The target is a STAS/SEC14 domain-containing protein from Adhaeribacter.

Target sequence: MSYKLNLTLVYSSEFIKIEADREQDYLLATWLQQPTSATFREQLQWVTDYALANHINKALFDIRERAYLEVVDQNWLMREIMPLFKENNLRFAYLISKTTLAAMDIFRIQAAVEANMPGKNQMELNTFLNKDEAINWLMQTR

Starting nanobody, numbered sequentially along the chain: QVQLQESGGGLVQAGGSLRLSCAASGSGVGVSRMGWYRQAPGKQREFVAISGYTWTKYAGSVKGRFTISRDNAKNTVYLQMNSLEPEDTAVYYCNVQNFNDQYWGQGTQVTVSA

The two are predicted to dock like this:
């Protein structure tokens, strides 16, 4: 059964589009092209500030047009961003293309999530090729 | 439509303290970043401090003397100003940012007398 979302545009640039369904505490971040490291960190910090301020706990990251992250950016993400969501019980999904270079950073991030954060709230992460499947998984009752 | 209500300005002697407050309302949405700028007579408006949800940044001239904090449940940002100096005299403006959208308060006067 497809889940119906009522998305509102929050932000759009040549690199990223951010949409949200605030009644569902859901965010969709769609990367539109490959960013530089500086652009990636700047835009993701804004997404993070927004998500935390609006109590987002379900997120879909469509990274099909963001081919890769540099290792230093992966390290930054895991060190500086992911810990901010431990108490949010964040569930998030990557939507990837069949070409798999972006999947290398996904595996590192998934391994960090699965390494059992010892806190009471834990993040969930899955990766999908199909958007509807990602949304259905994100919206499952807990 | 974000509306900003500033308070806490006034007159204080050098070495004293003041606490500014700014409450954001009207949108029903939490704001991403909240902060303070100031403008002395005849000068350009300058950055003082800003708070993201979990991080803060200060202008060098106020670091160690001013502390920004926020109450996310109330969408309110505070600026605790300690060890005030006459050069801190300015109109202080609340600033709220969501990505490219910025909102400004009306300003509150802070006057530090020698």
């Amino acid at each position: 059964m497809s889940y119906k979302l009522n998305l509102t545009l929050v932000y759009s640039s040549e690199f990223i589009k951010i949409e949200a369904d605030r009644e569902q505490d859901y965010l969709l971040a769609t990367w539109l092209q490959q960013p530089t490291s500086a652009t990636f960190r700047e835009q993701l910090q804004w997404v993070t500030d927004y998500a935390l301020a609006n109590h987002i706990n379900k997120a879909l990251f469509d990274i099909r047009e963001r081919a890769y992250l540099e290792v230093v950016d992966q390290n930054w993400l895991m060190r500086e961003i992911m810990p901010l969501f431990k108490e949010n019980n964040l569930r998030f999904a990557y939507l990837i293309s069949k070409t798999t270079l972006a999947a290398m950073d996904i595996f590192r991030i998934q391994a960090a999530v699965e390494a059992n954060m010892p806190g009471k709230n834990q993040m969930e992460l899955n990766t999908f090729l199909n958007k509807d499947e990602a949304i259905n998984w994100l919206m499952q009752t807990r | 439509q974000v509306q900003l209500q500033e308070s806490g300005g006034g007159l204080v002697q050098a070495g004293g303290s003041l606490r500014l407050s700014c409450a954001a309302s009207g949108s029903g949405v939490g704001v991403s970043r909240m902060g303070w700028y100031r403008q002395a007579p005849g000068k350009q408006r300058e950055f003082v401090a800003i708070s993201g949800y979990t991080w803060t940044k200060y202008a060098g001239s106020v670091k160690g003397r001013f502390t920004i904090s926020r109450d996310n449940a109330k969408n309110t940002v505070y600026l605790q100003m300690n060890s005030l100096e006459p050069e801190d005299t300015a109109v202080y403006y609340c600033n709220v940012q969501n990505f490219n959208d910025q909102y400004w308060g009306q300003g509150t006067q802070v006057t530090v007398s020698a």

All structures and outcomes here are computed predictions, untested by experiment.

The first design is R33L+G52L. In the binder's CDR1, Arg33 rests against target Trp46 and forms a salt bridge with target Asp49, while Gly52 in CDR2 only grazes that aspartate. The pair is predicted to render the binder far less sticky toward the target. No reliable bound arrangement emerges. Losing a charge pair and crowding a carboxylate with leucines are both plausible causes. The starting sequence remains the baseline.

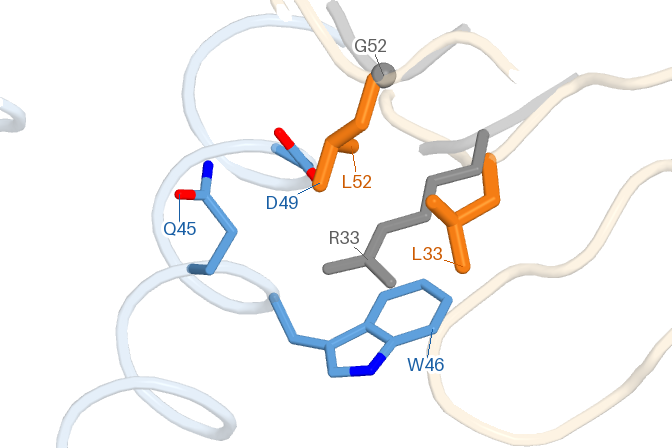
R33L+G52L is overlaid on the baseline pose near target Gln45, Trp46 and Asp49, with old side chains gray, new ones orange and target residues blue. Only one of the repeated predictions is pictured each time, with dashes for its possible hydrogen bonds; the text goes by what most predictions agree on, which may be fewer bonds.

V29Q+V31F alters two CDR1 residues at the edge of the interface: Val29 brushes target Arg22 and Asn54, and Val31 brushes target Ala53. The predicted binding outcome, relative to the baseline, is a gain. The new side chains still touch only lightly, but target Tyr50 now receives a backbone hydrogen bond from binder Ser32 and packing from binder Asn98. The benefit may come indirectly from how the loops settle. Both substitutions enter the baseline.

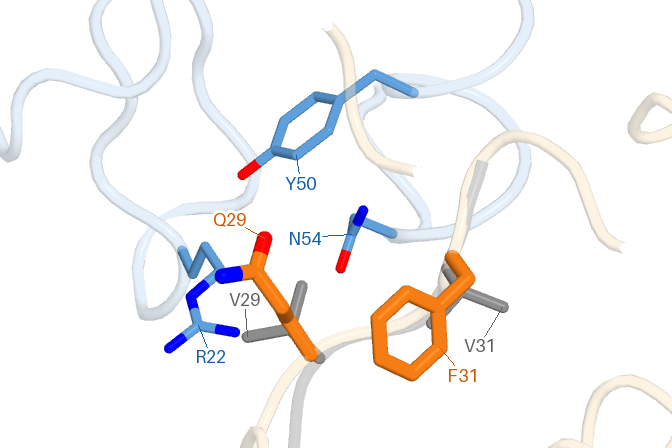
V29Q+V31F is shown with target Arg22, Tyr50 and Asn54.

Q29M replaces the binder glutamine that skims target Arg22, Tyr50 and Asn54. It is predicted to be highly unfavorable for binding. Met29 finds no steady partner, the binder shifts, and its Gly28 loses a backbone hydrogen bond to target Arg22. This polar edge may suit an amide better than a greasy side chain. Gln29 stays.

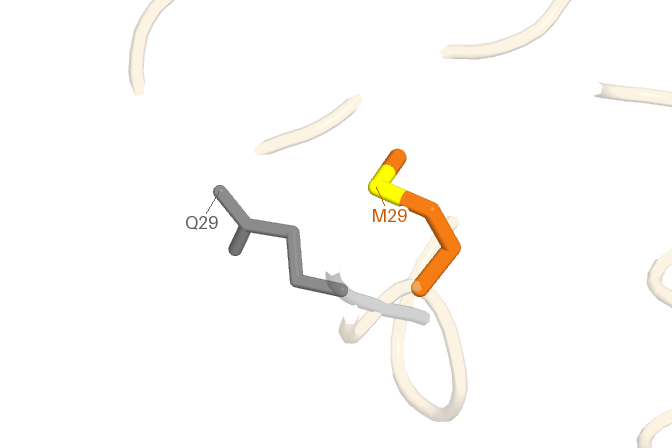
Q29M is shown with the old binder laid onto the new pose and no target residue close enough to draw.

G30S+N100S changes binder Gly30, whose backbone hydrogen-bonds to target Asn54, and Asn100 in CDR3, which lies against target Tyr11. If both are introduced, binding is expected to weaken sharply. Each serine keeps the old contact, and Ser30 adds packing and a hydrogen bond to target Ala53. However, binder Ser32 loses its contacts with target Trp46 and Tyr50, so local additions may come at a neighbor's expense. The pair is dropped.

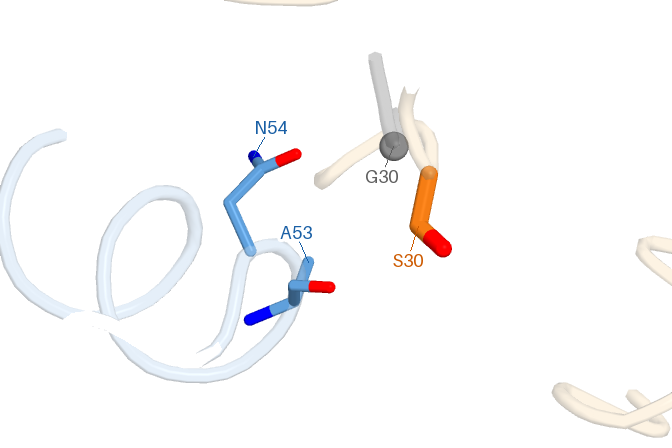
G30S is shown with target Ala53 and Asn54.

T54L+N100Y enlarges binder Thr54, a CDR2 residue touching target Leu84, and Asn100, the partner of target Tyr11. In the prediction, this mutant looks like a long step backward. It has no dependable placement on the target, so contacts cannot show which substitution is responsible. The baseline is unchanged.

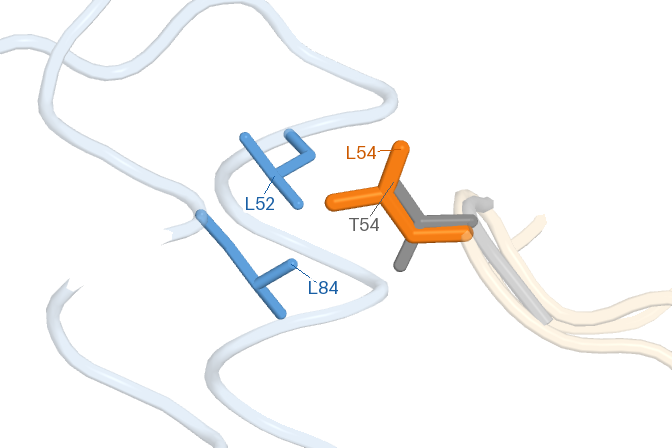
T54L is overlaid on the baseline pose beside target Leu52 and Leu84.

G52S adds a small polar side chain where the binder's glycine scarcely reaches target Asp49. It is predicted to make the binder stickier. Ser52 hydrogen-bonds to the aspartate, and binder Tyr53 gains packing and a backbone hydrogen bond there, while binder Trp55 gives up its own bond. Binder Thr54 trades target Leu84 for Gln45. A compact hydroxyl probably suits the carboxylate and helps seat CDR2 around it. G52S joins the baseline.

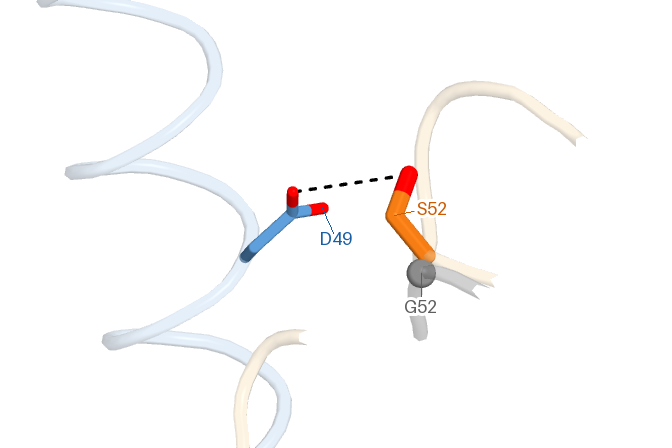
G52S is shown with target Asp49.

G30S+S32V changes binder Gly30, bonded to target Asn54, and Ser32, which nestles against target Trp46 and Asp49 and hydrogen-bonds to the backbone of Tyr50. The computed binding outcome is a large loss. Ser30 touches target Ala53 but loses the Asn54 bond, and Val32 packs without hydrogen bonding. Binder Gln97 and Asn98 part from target Trp46 and Tyr50, suggesting that added CDR1 bulk displaces CDR3. Neither substitution is kept.

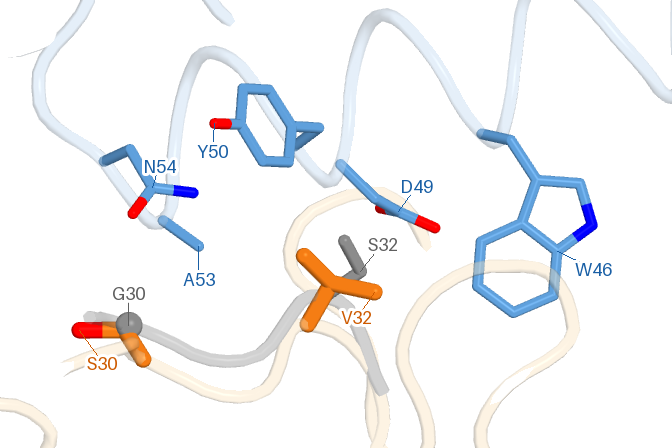
G30S+S32V is shown with target Trp46, Asp49, Tyr50, Ala53 and Asn54.

G30R+F99Y pairs a substitution at the same glycine with one at binder Phe99. This CDR3 ring sits between strand residues Val10, Tyr11 and Ile18 and helix residues Trp46, Val47 and Tyr50 of the target. The combination is predicted to be strongly unfavorable for binding. Arg30 reaches target Ala53 and His55. Tyr99 hydrogen-bonds to the backbone of target Tyr50 but packs against only that residue and Trp46. A hydroxyl may be unwelcome in this hydrophobic pocket, though Arg30 could also move the ring. The baseline stands.

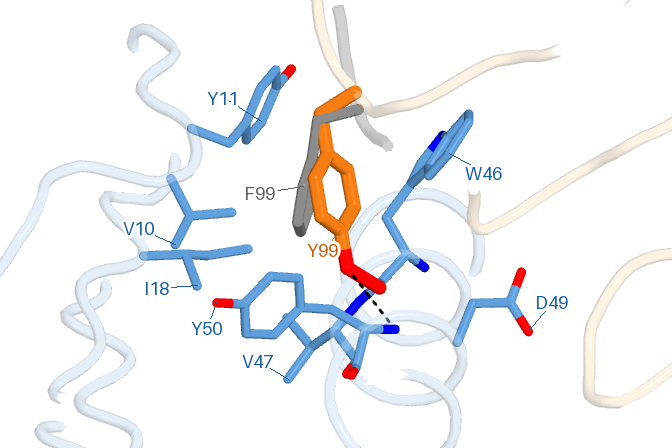
F99Y is shown with target Val10, Tyr11, Ile18, Trp46, Val47 and Tyr50.

Y53S shortens a CDR2 residue that lies across target Asp49, Leu52 and Ala53 and bonds to Asp49 through its backbone. With this substitution, binding is expected to weaken greatly. The model finds no convincing complex. Serine could still offer the backbone bond, so the missing ring is the likelier cause. Tyr53 is retained.

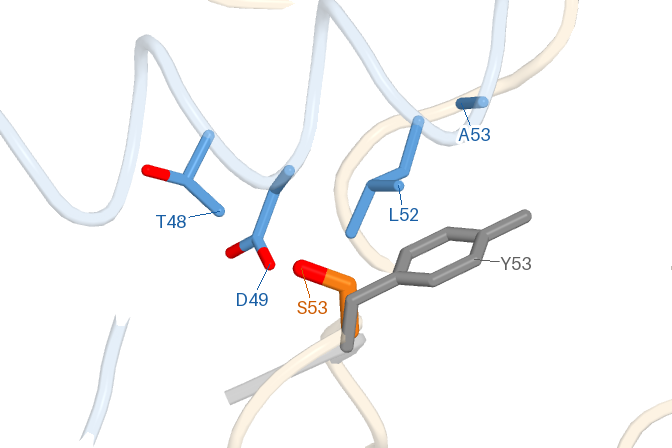
Y53S is overlaid on the baseline pose near target Asp49, Leu52 and Ala53.

G30S alone tests the binder glycine whose backbone bonds to target Asn54. The modelled mutant looks like a step backward in binding. Ser30 packs against target Ala53 and bonds to its backbone, and binder Thr54 gains a bond to target Asp49, but the Asn54 bond disappears. Because that bond survived in G30S+N100S, the deeper issue may be a loop shape that favors glycine. Gly30 stays.

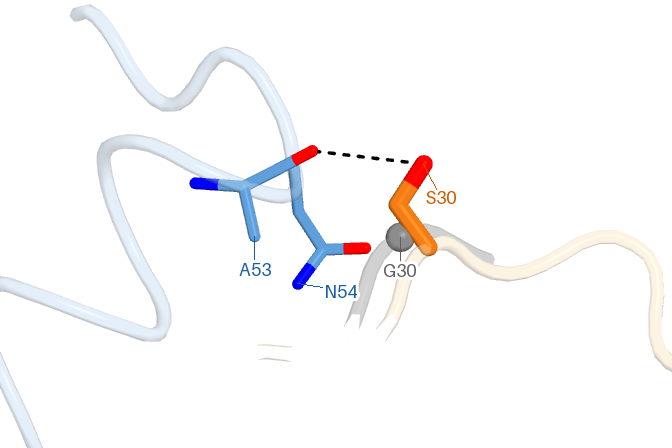
G30S is shown with target Ala53 and Asn54.

G30M+S32F puts large hydrophobic groups in place of binder Gly30, next to target Asn54, and Ser32, next to target Trp46, Asp49 and Tyr50. The pair is predicted to leave the binder much less sticky. No trustworthy docking results, perhaps because CDR1 lies too close to the helix to fit them. The design is set aside.

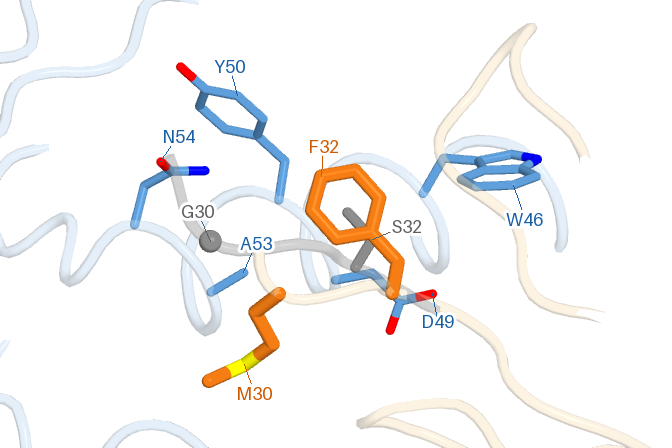
G30M+S32F is shown with target Trp46, Asp49, Tyr50, Ala53 and Asn54.

F99W enlarges the binder ring lodged between the target's strands and helix. The predicted binding outcome is a wash. Trp99 preserves the phenylalanine's packing partners and adds a hydrogen bond to target Gln43. The pocket evidently accepts a larger aromatic group, but an extra bond need not pay, possibly because it merely replaces one to water. The baseline keeps Phe99.

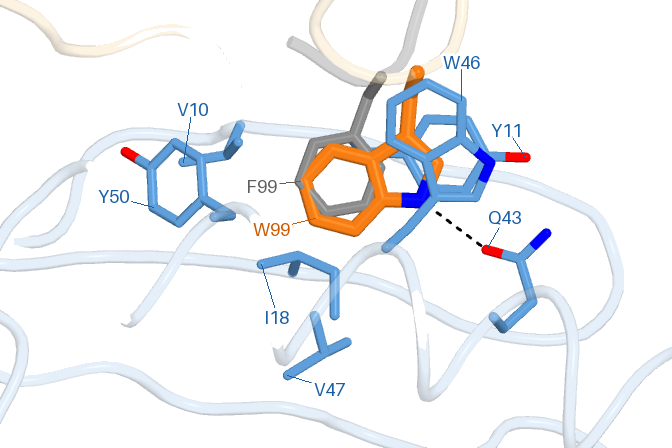
F99W is shown with target Val10, Tyr11, Ile18, Gln43, Trp46, Val47 and Tyr50.

S32L+N100W enlarges binder Ser32, against the target helix at Trp46, Asp49 and Tyr50, and Asn100, against target Tyr11. It is computed to be very unfavorable for binding. Trp100 keeps its partner and bonds to the backbone of target Val10, but Leu32 loses the Tyr50 bond. Binder Gly30, Gln97 and Asn98 also lose their contacts, as though the extra volume pries the loops from the helix. Both substitutions are discarded.

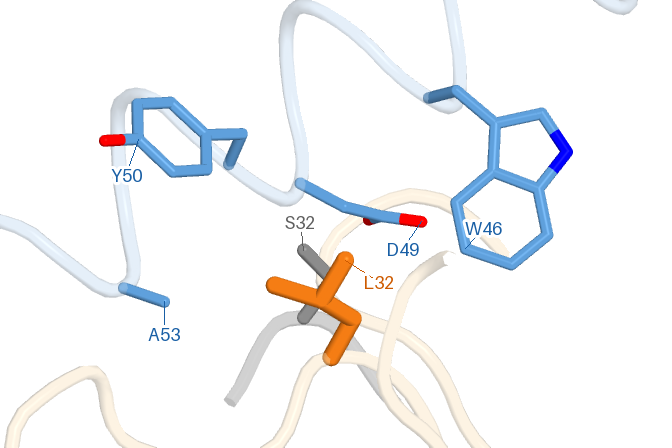
S32L is shown with target Trp46, Asp49, Tyr50 and Ala53.

Y53K places a positive charge at the binder position covering target Asp49, Leu52 and Ala53. If it is introduced, predicted binding falls steeply. Although lysine could in principle pair with the aspartate, no well-defined complex appears. Together with Y53S, this suggests that the site needs a broad packing surface. Tyr53 remains.

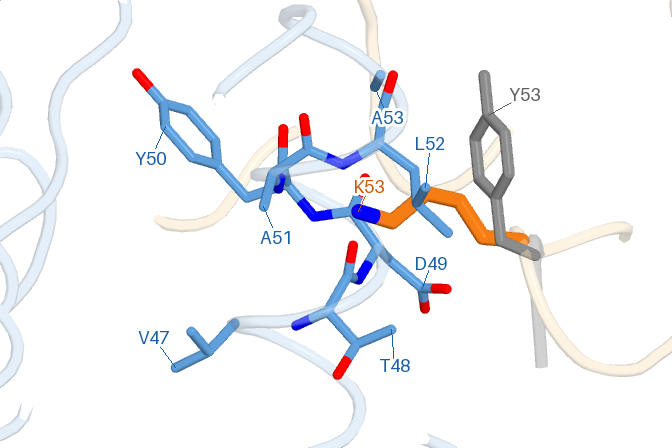
Y53K is overlaid on the baseline pose along the target stretch from Val47 to Ala53.

S32I+F99Y changes binder Ser32, beside target Trp46, Asp49 and Tyr50, and Phe99, in the hydrophobic pocket. The mutant looks like a major setback for predicted binding. Ile32 touches only target Asp49, Tyr99 touches only target Val10, and binder Arg33 loses its salt bridge. Either substitution might unseat the binder, and the baseline keeps neither.

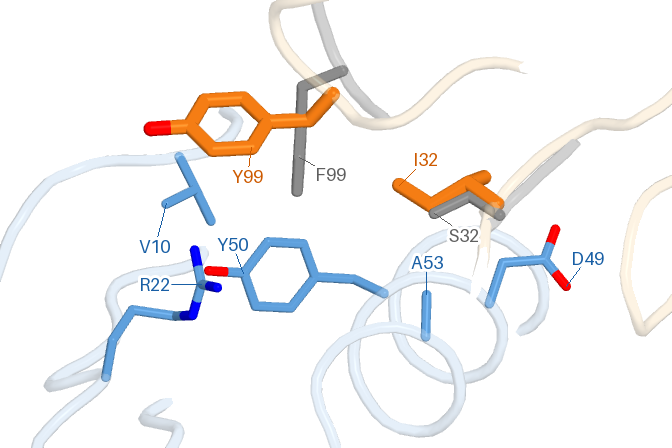
S32I+F99Y is shown with the old binder laid onto the new pose, near target Val10, Arg22, Asp49, Tyr50 and Ala53.

G30W+S32E again replaces the small CDR1 residues bonded to target Asn54 and Tyr50. It is predicted to make the binder far less sticky. Trp30 makes only glancing contact, Glu32 sits against the like-charged target Asp49, and binder Gln97, Asn98 and Asn100 lose their packing. Both crowding and charge repulsion may contribute. The baseline is unchanged.

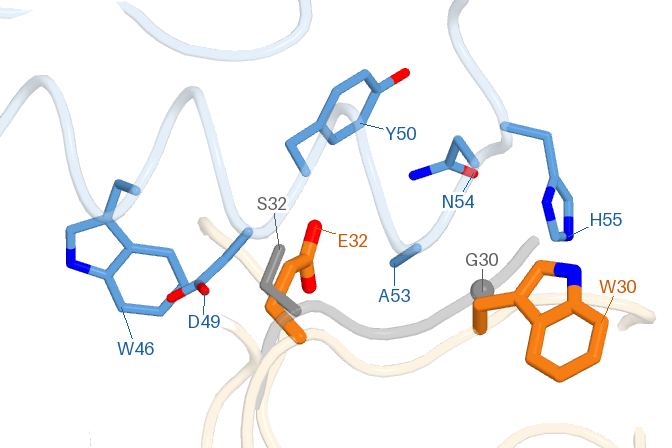
G30W+S32E is shown with target Trp46, Asp49, Tyr50, Ala53, Asn54 and His55.

S32A+T54I changes binder Ser32, with its hydrogen bond to target Tyr50, and Thr54, which now touches target Gln45 and Thr48 and bonds to Asp49 through its backbone. The predicted binding outcome is a large gain. Ala32 still packs against target Trp46 and Asp49, while Ile54 spans target Gln45, Thr48, Asp49 and Leu84. Both old hydrogen bonds are gone, so small size may matter more than a hydroxyl at position 32. Isoleucine keeps threonine's branching and plausibly offers a better hydrophobic fit. Their separate contributions are unknown, and both enter the baseline.

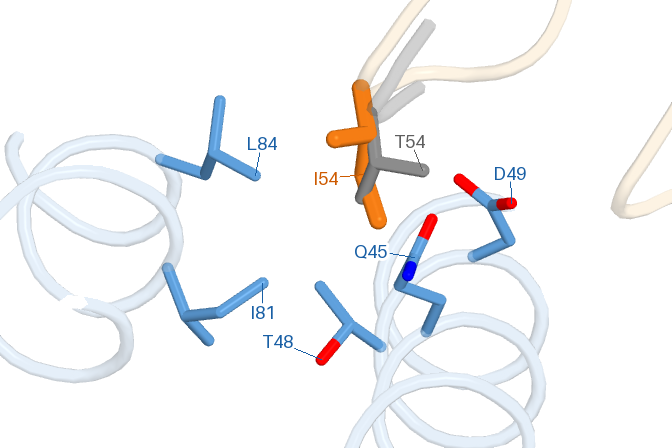
T54I is shown with target Gln45, Thr48, Asp49, Ile81 and Leu84.

A32I+N98K replaces binder Ala32, against target Trp46 and Asp49, and Asn98, against target Tyr50. It is predicted to be severely unfavorable for binding. No credible bound position is found. Crowding at position 32 would fit the earlier designs, although the lysine may also contribute. The pair is not kept.

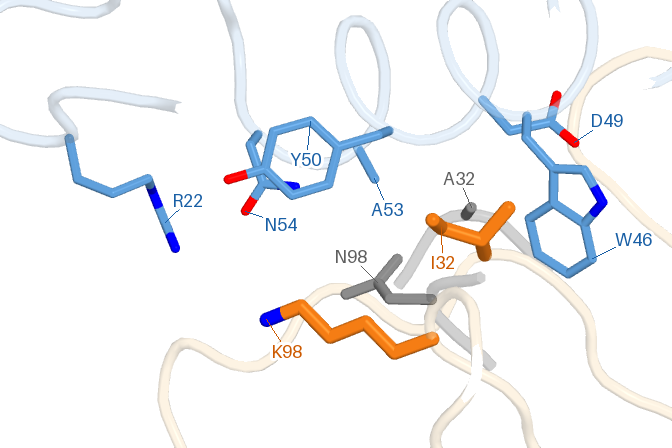
A32I+N98K is shown with target Arg22, Trp46, Asp49, Tyr50, Ala53 and Asn54.

The best design is therefore V29Q+V31F+S32A+G52S+T54I. It has a confidently modelled interface and is predicted to bind far better than the starting nanobody.

Final sequence: QVQLQESGGGLVQAGGSLRLSCAASGSGQGFARMGWYRQAPGKQREFVAISSYIWTKYAGSVKGRFTISRDNAKNTVYLQMNSLEPEDTAVYYCNVQNFNDQYWGQGTQVTVSA

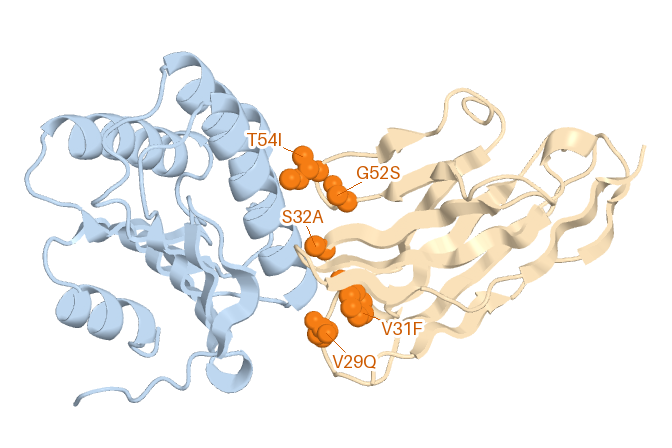
The final complex is shown with the target pale blue, the binder pale orange and the side chains that differ from the start as orange spheres.

The predictions favor a binder that fits closely along the target helix from Gln45 to Asn54. They surround target Asp49 with a positive charge from binder Arg33, a small hydrogen-bond donor from Ser52 and the backbone of Tyr53, whose ring covers target Leu52 and Ala53. In CDR3, phenylalanine or tryptophan at position 99 fills the pocket between helix and strands, supported by Gln97, Asn98 and Asn100 against target Trp46, Tyr50 and Tyr11. The preferred CDR1 has Gln29, Gly30 and Phe31, and alanine at binder position 32 works well together with an isoleucine at 54 that reaches target Leu84.

The predictions disfavor methionine at binder position 29, replacing Gly30, and exchanging the Tyr53 ring for serine or lysine. Side chains larger than serine at position 32, and tyrosine at 99, also warrant caution, although they were tested only in pairs. Added hydrogen bonds appear worthwhile only when the existing fit against the helix and pocket is preserved.